Scientist: The target is a LysR substrate-binding domain-containing protein from Clostridia: MDLALIEGQAKHPNLIQEDLFQDELVLIIHPEHRWAGRREITPEELREEPLILREEGSGTRQITEAGLRKAGLELSTLKVVMELGSTQAIKEAVEAGLGVAIISRLAIKKEIRYNLLREVRLQGIDFRRTFHIAYNRHKFRSAAAEAFLAFLLSTNF

The starting nanobody, numbered sequentially along its chain, is: EVQLVESGGGLVEAGGSLRLSCVASGLVDFILIMAWFRQVPGQEREFVSHIITVNDKTYYADSVKGRFTISRDNAKNAMYLQMNELKPDDTAVYYCAALPLDNLDKGFTLGNYFWGQGTQVTVSS

Predicted starting complex, target first:
Amino acid sequence: MDLALIEGQAKHPNLIQEDLFQDELVLIIHPEHRWAGRREITPEELREEPLILREEGSGTRQITEAGLRKAGLELSTLKVVMELGSTQAIKEAVEAGLGVAIISRLAIKKEIRYNLLREVRLQGIDFRRTFHIAYNRHKFRSAAAEAFLAFLLSTNF
Amino acid sequence: EVQLVESGGGLVEAGGSLRLSCVASGLVDFILIMAWFRQVPGQEREFVSHIITVNDKTYYADSVKGRFTISRDNAKNAMYLQMNELKPDDTAVYYCAALPLDNLDKGFTLGNYFWGQGTQVTVSS
């Protein structure tokens, strides 16, 4: 394998790494939610609502936990009502009015366009991530090269 | 859940052209990357090209750069590979692959791609 997509930075003499694009996690709500007219809410206000999360171990869950903890919130103090393994399931739950969620802005472009969801910022929390492409300077196509890239990616995620 | 169907393979003389198509169905998630790989029996799967759906940025293996062009039609959930100046060494089964955002979010690995069943391309000398 000559190419890999990675989140974050990986450094190795045989890898060339280029920035591809940025993503940001955002808070999503039903369009009729009481926060729909607001630009942002405080982390403390998040305690007031049913929260739907991605499953433990997902990148979305990890970034969410880290950002909230940096703002002084532990997940154990929030009203977590569901843990779902797909972004589509989460969007459907929020569209059904079952709670609020934190997911990638990339995943909601259609729902925002068609007013099925609204996004709101969490004040003072940075949910940004940059995805990079990494490829082998020497064009390895062996199982050893794949194992090596997988190892690098697992340590950076 | 995501199903990928390749078409457009066949037999072609060296120097000729083929256009491969890949249509995605069952899409419930945002697809971040669409890609082409190829495989000769007894060899490892080889990266050919990919396109990043966020910004349409493309990448090509050196062996095909300048000869192959990847493109997509977002409205049809389709991806294409235009293959020009084909060589006998391009003979392989070509696979369409897609990486949904959800599968990347579960941990990045090559096993997180969805794969088509493949289409045979044979280039005669």

Colleague: All structures and binding changes here are computed, not measured.

Scientist: Is F30L+H50W+F108M better, worse or the same as the starting design?

Colleague: Better, by prediction, so it becomes the working design. In CDR2, H50 packs against target I133, while the larger W50 also reaches L3 and L5, plausibly covering more hydrophobic surface. M108 in CDR3 trades target A4 and L153 for I6, keeping L5, and L30 in CDR1 moves from target L106 to A107. The pose shifts too, so no single mutation gets the credit.

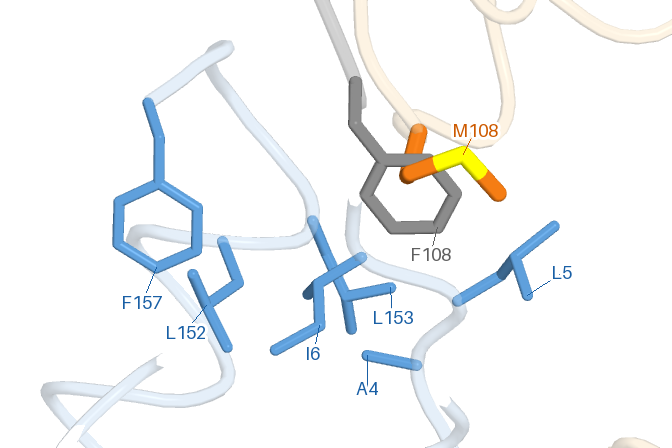
F108M near target L5, I6 and L153, with the old side chain gray, the new one orange and target residues blue. These views use one predicted model apiece and draw its polar contacts as dashes; the description keeps to bonds found in a majority of the models.

Scientist: What's the binding verdict on D29W+L32W+V54L+T109I?

Colleague: Unfavorable: much weaker predicted binding. The variant finds no reliable placement. Binder D29 normally pairs with target K110, which tryptophan cannot do, and binder L32 and V54 lie by target F21 and L106, where extra bulk may not fit.

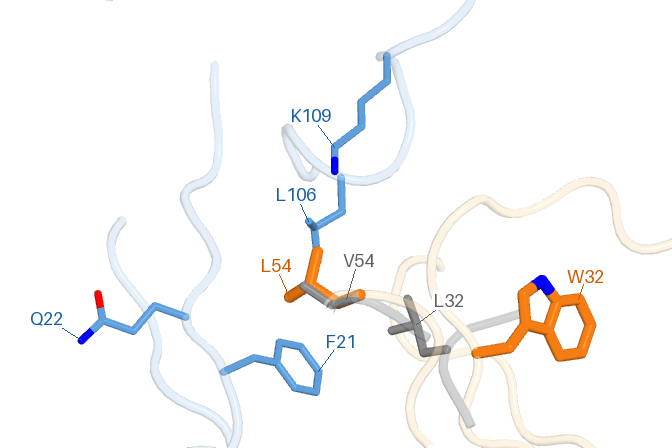
V54L and L32W overlaid on the earlier pose, near target F21 and L106.

Scientist: Is V28T+A35V likely to harm binding?

Colleague: No, it's predicted to be about neutral, and the working design stays. Neither CDR1 position holds a lasting contact before or after, though the pose shifts and binder D29 loses its salt bridge.

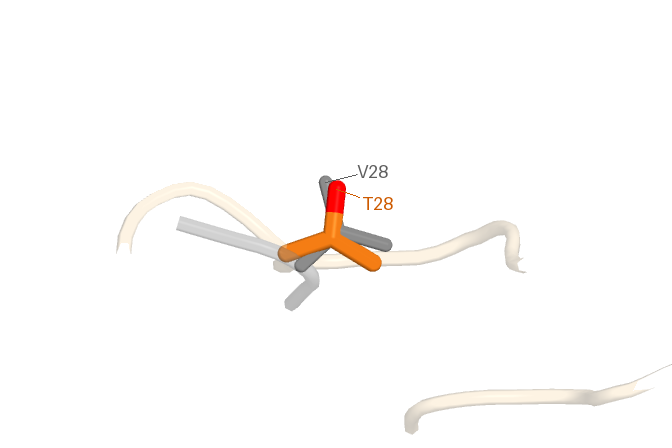
V28T, with no target residue close enough to draw.

Scientist: Would D102G+L104A+G107H+T109K bind more weakly or more strongly?

Colleague: Far more weakly, the model suggests. Binder D102 forms a salt bridge with target R54 and hydrogen bonds with T87, and glycine gives those up. A104 only grazes target L5 and F131, where leucine packs. H107 gains target T155 and F157, apparently too little to compensate.

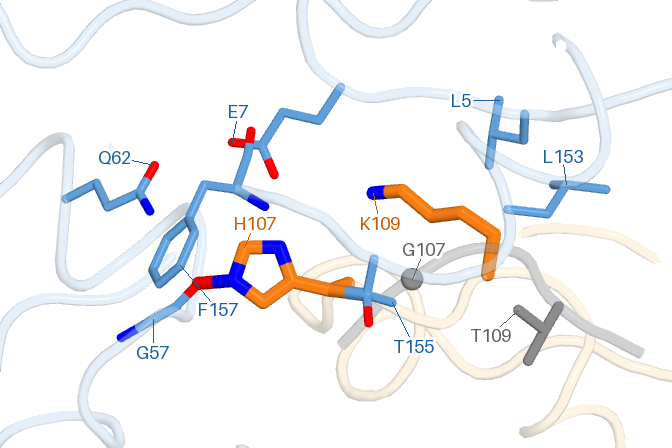
G107H and T109K near target L153, T155 and F157.

Scientist: Any binding benefit from N55R+D102N?

Colleague: None, it's a large predicted liability. No convincing complex emerges. Asparagine resembles binder D102 in shape but lacks the charge that suits target R54. Binder N55's hydrogen bond to the target L20 backbone is also at stake, so either mutation could be responsible.

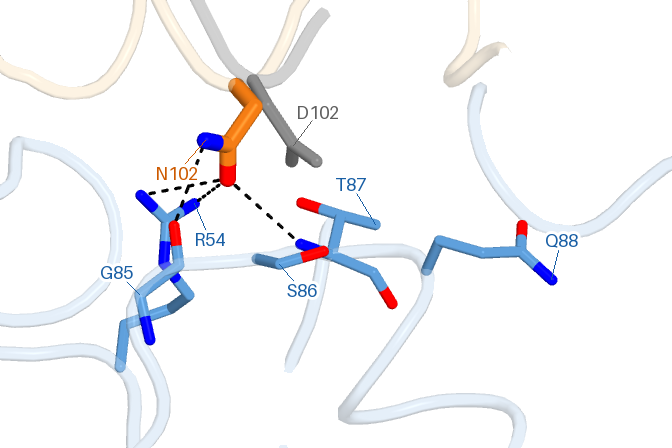
D102N near target R54, S86 and T87.

Scientist: Is I33G+L99F+G107S+T109V an improvement?

Colleague: No, a predicted step backward. G33 has no side chain to replace isoleucine's packing against target L5, and S107 loses glycine's backbone hydrogen bond to target N156. V109 touches more hydrophobic residues but gives up a backbone bond with target L153, while F99 only brushes target L3.

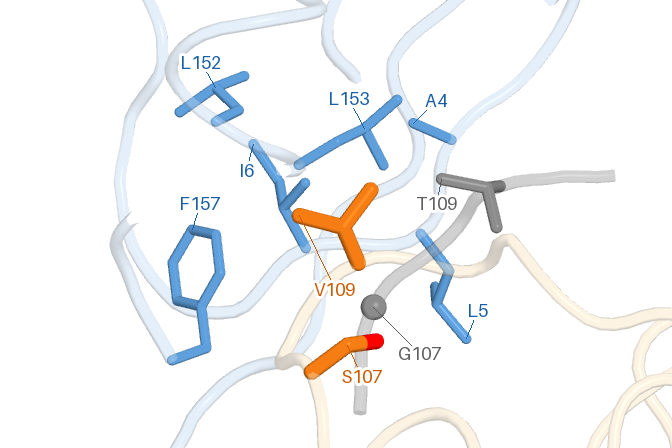
T109V and G107S near target I6, L152, L153 and F157.

Scientist: Is I33Y+N55S+D105K+G107D better, worse or the same?

Colleague: Far worse in the prediction, with no trustworthy binding arrangement. Binder D105 bridges target R54 and R129 and hydrogen bonds with G59 and T60. Putting lysine between two arginines is a likely cause, though the other mutations may contribute.

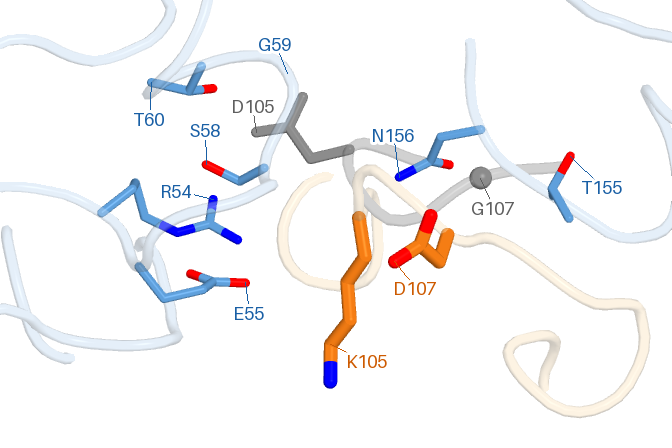
D105K and G107D overlaid on the earlier pose, near target R54, G59, T60 and N156.

Scientist: What's the verdict on A35V+L104A+L110P+Y113F?

Colleague: Favorable: stronger predicted binding, making this the working design. F113 packs against target L152, where tyrosine has no stable contact. The pose shifts, bringing binder F37 onto target L149, and binder W50 and Y59 onto target A145. That added helix coverage may outweigh A104's lost packing on target L5 and F131. P110 only skims the target, and V35 stays clear.

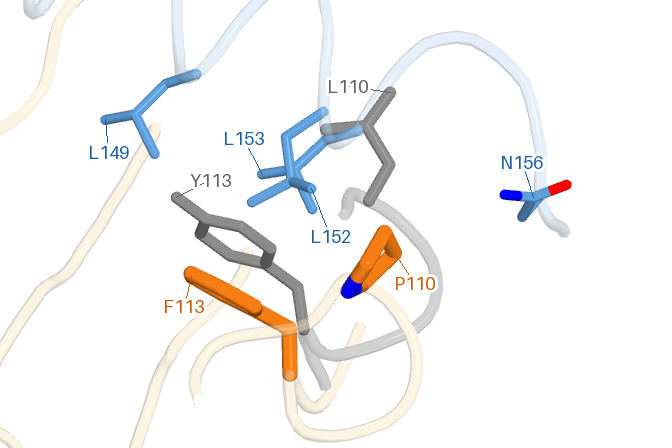
L110P and Y113F near target L149, L152 and L153.

Scientist: Is D29E+D102G likely to be harmful?

Colleague: Yes, it's predicted to weaken binding. Glycine again removes binder D102's salt bridge to target R54 and hydrogen bonds to T87, and E29 keeps little of aspartate's packing on T87. Binder L101 gains target L106 and A107, but that seems a poor exchange for a polar anchor.

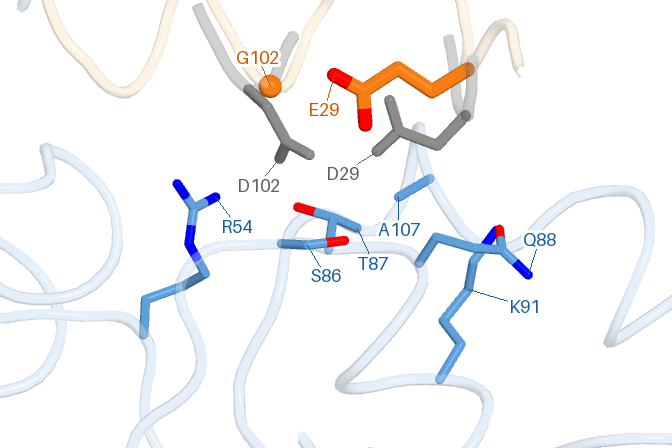
D102G and D29E near target R54, S86 and T87.

Scientist: Would I33F+K106R bind more weakly or more strongly?

Colleague: More strongly, by prediction, and it becomes the working design. Binder I33 has no stable contact in this pose, whereas the larger F33 reaches target L5, L20 and F21. Binder K106 only grazes target R54 and E55, while arginine forms a salt bridge with E55 and a hydrogen bond to the G85 backbone, despite R54's like charge nearby. Either mutation, or both, could supply the gain.

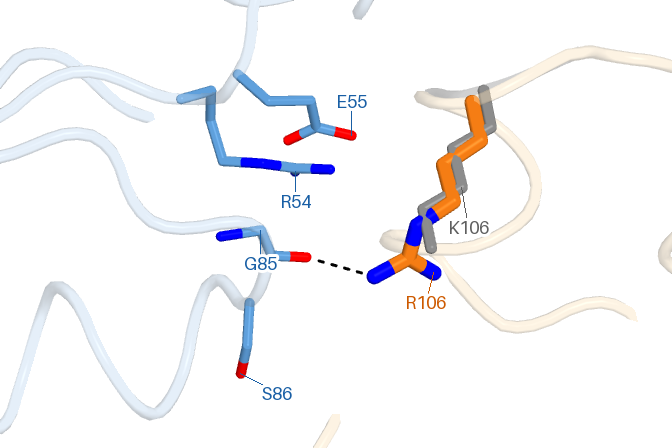
K106R near target R54, E55 and G85.

Scientist: Any benefit from D105N+G111D?

Colleague: None, it's a predicted liability. N105 still hydrogen bonds with target G59, T60 and R129, but both salt bridges disappear. D111 merely brushes target T155. The charge at binder 105 therefore seems valuable, even with the acidic target E7 close by.

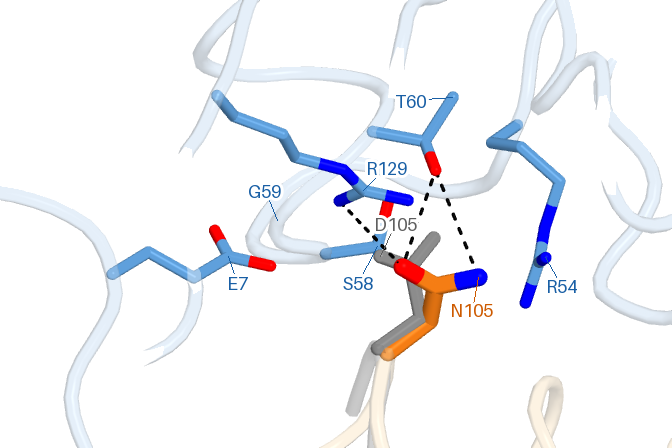
D105N near target E7, R54, T60 and R129.

Scientist: Is V35A+W50H an improvement?

Colleague: No, the model puts it a step back. Binder W50 now packs against target L20, A145 and F148, whereas the smaller, more polar histidine contacts just I133. The pose shifts and binder F33 loses target F21. Position 35 makes no lasting contact either way, so losing tryptophan is the likelier cause.

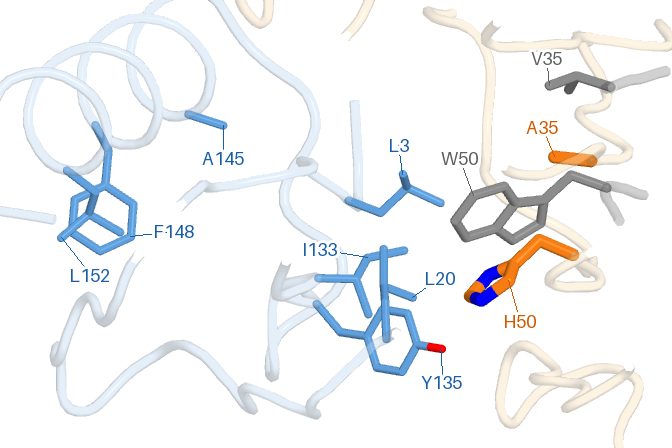
W50H and V35A near target L20, I133, A145 and F148.

Scientist: Is L30G+Y59F+D102T better, worse or the same?

Colleague: Far worse, as predicted. T102 keeps the hydrogen bonds to target T87 but not the salt bridge to R54, again suggesting that the charge matters. G30 also gives up leucine's packing on target L106. F59 touches target A145 just as tyrosine does.

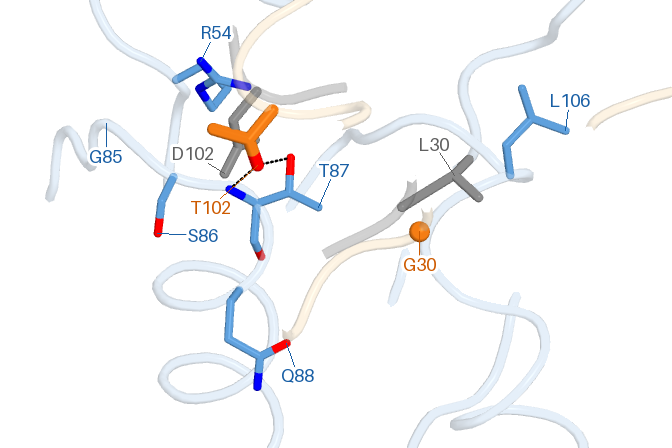
D102T and L30G near target R54, T87 and L106.

Scientist: What's the verdict on W50H+M108P+F113Y?

Colleague: Unfavorable: weaker predicted binding. H50 again contacts only target I133. The short, rigid P108 loses methionine's packing against target L5 and F131, and Y113 leaves target L152. In the shifted pose, binder F33 also loses target L20 and F21, so hydrophobic contact thins in several places.

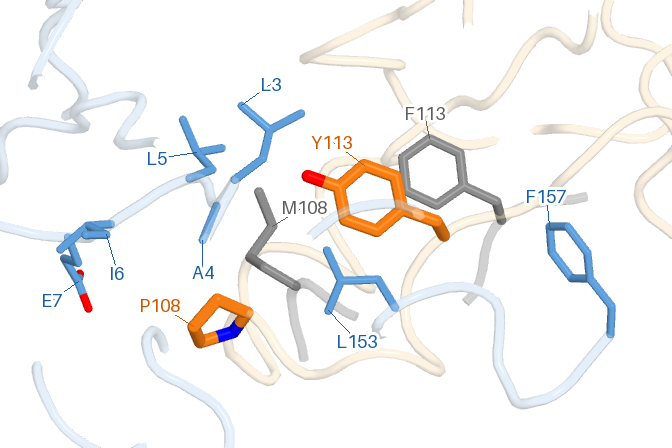
M108P and F113Y near target A4, L5 and L153.

Scientist: Is W50H+M108P+T109S+P110G likely to be harmful?

Colleague: Yes, harm is predicted. H50 and P108 give up the same packing, with proline now against target S154. Binder P110 rests on target F151, L152 and T155 in the working design, and flexible glycine retains none of that. Binder 109 has no stable contact as either residue.

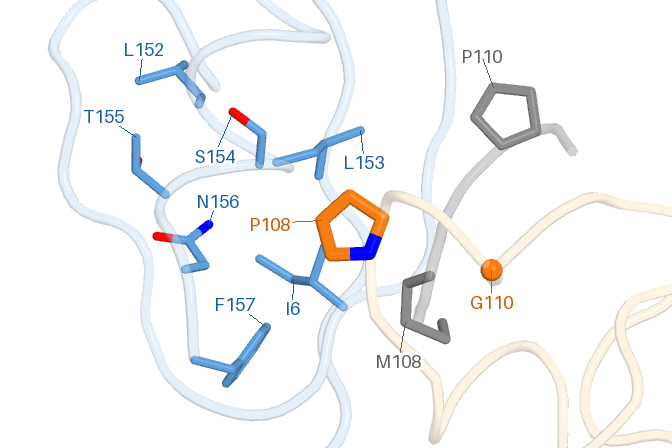
M108P and P110G near target L152, S154 and T155.

Scientist: Would V54D+F113Y bind more weakly or more strongly?

Colleague: Much more weakly, by prediction. D54 gains a salt bridge with target K109, but loses valine's contact with F21 and puts a charge against the hydrophobic L106. Y113 again leaves target L152, and binder F33 loses target L20 and F21. One new ion pair apparently cannot repay that packing.

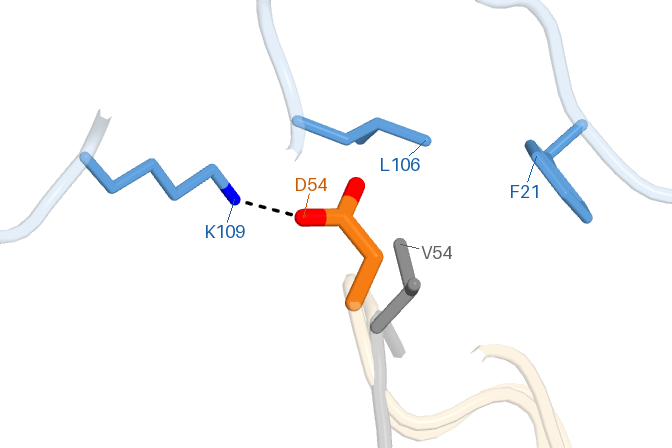
V54D near target F21, L106 and K109.

Scientist: Any benefit from A104P+F113Y?

Colleague: None, it's a large predicted liability. P104 loses alanine's faint contacts with target E7 and F131, Y113 moves from target L152 to L153, and the pose shifts. Those contacts hardly explain so large a drop. Proline may strain the loop carrying binder D102 and D105, but its effect can't be separated from tyrosine's.

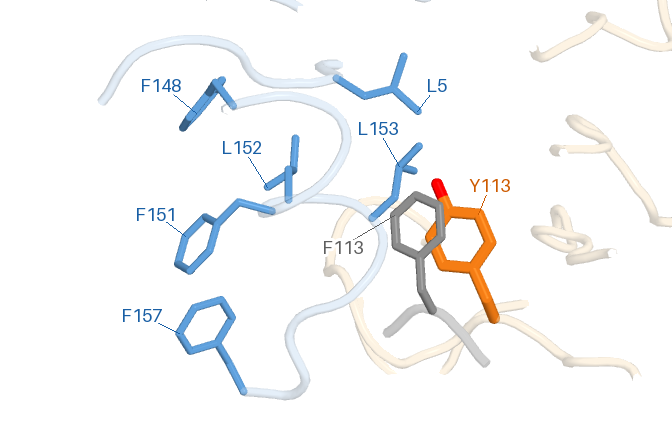
F113Y near target L5, L152 and L153.

Scientist: Which design comes out best overall?

Colleague: The one carrying F30L+I33F+A35V+H50W+L104A+K106R+F108M+L110P+Y113F. It is predicted to bind far better than the start, with moderate confidence in its interface: EVQLVESGGGLVEAGGSLRLSCVASGLVDLILFMVWFRQVPGQEREFVSWIITVNDKTYYADSVKGRFTISRDNAKNAMYLQMNELKPDDTAVYYCAALPLDNADRGMTPGNFFWGQGTQVTVSS

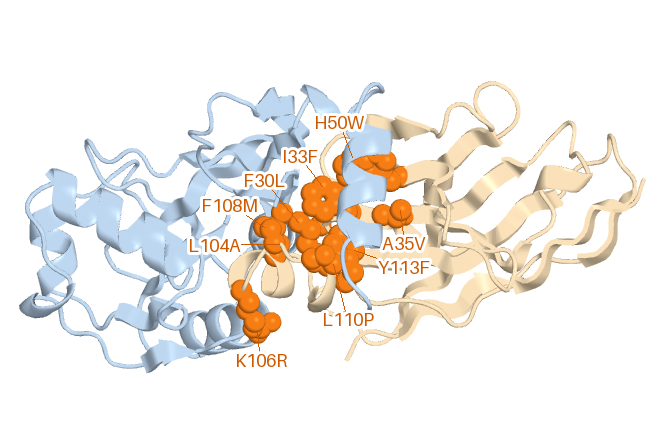
The whole final complex, with the target pale blue, the binder pale orange and side chains that differ from the start as orange spheres.

Scientist: So what does this target want from a binder?

Colleague: The predictions favor a charged CDR3 anchor beside broad hydrophobic packing. Binder D102 and D105 meet target R54 and R129 and hydrogen bond with T87 and T60, while binder R106 pairs with target E55. Every variant replacing either aspartate fares worse.

Around target L5, L20, F21, L106 and F131, they favor nonpolar side chains: binder L30, L32, F33, I52, V54 and M108. The target helix from A145 to L153 suits binder W50, P110 and F113, supported by framework F37 and F47.

They disfavor neutralizing or reversing the aspartates, histidine at binder 50, charge at 54, proline at 104 or 108, and tyrosine at 113. Since every variant combines mutations, these preferences are inferences, firmest where the pattern repeats.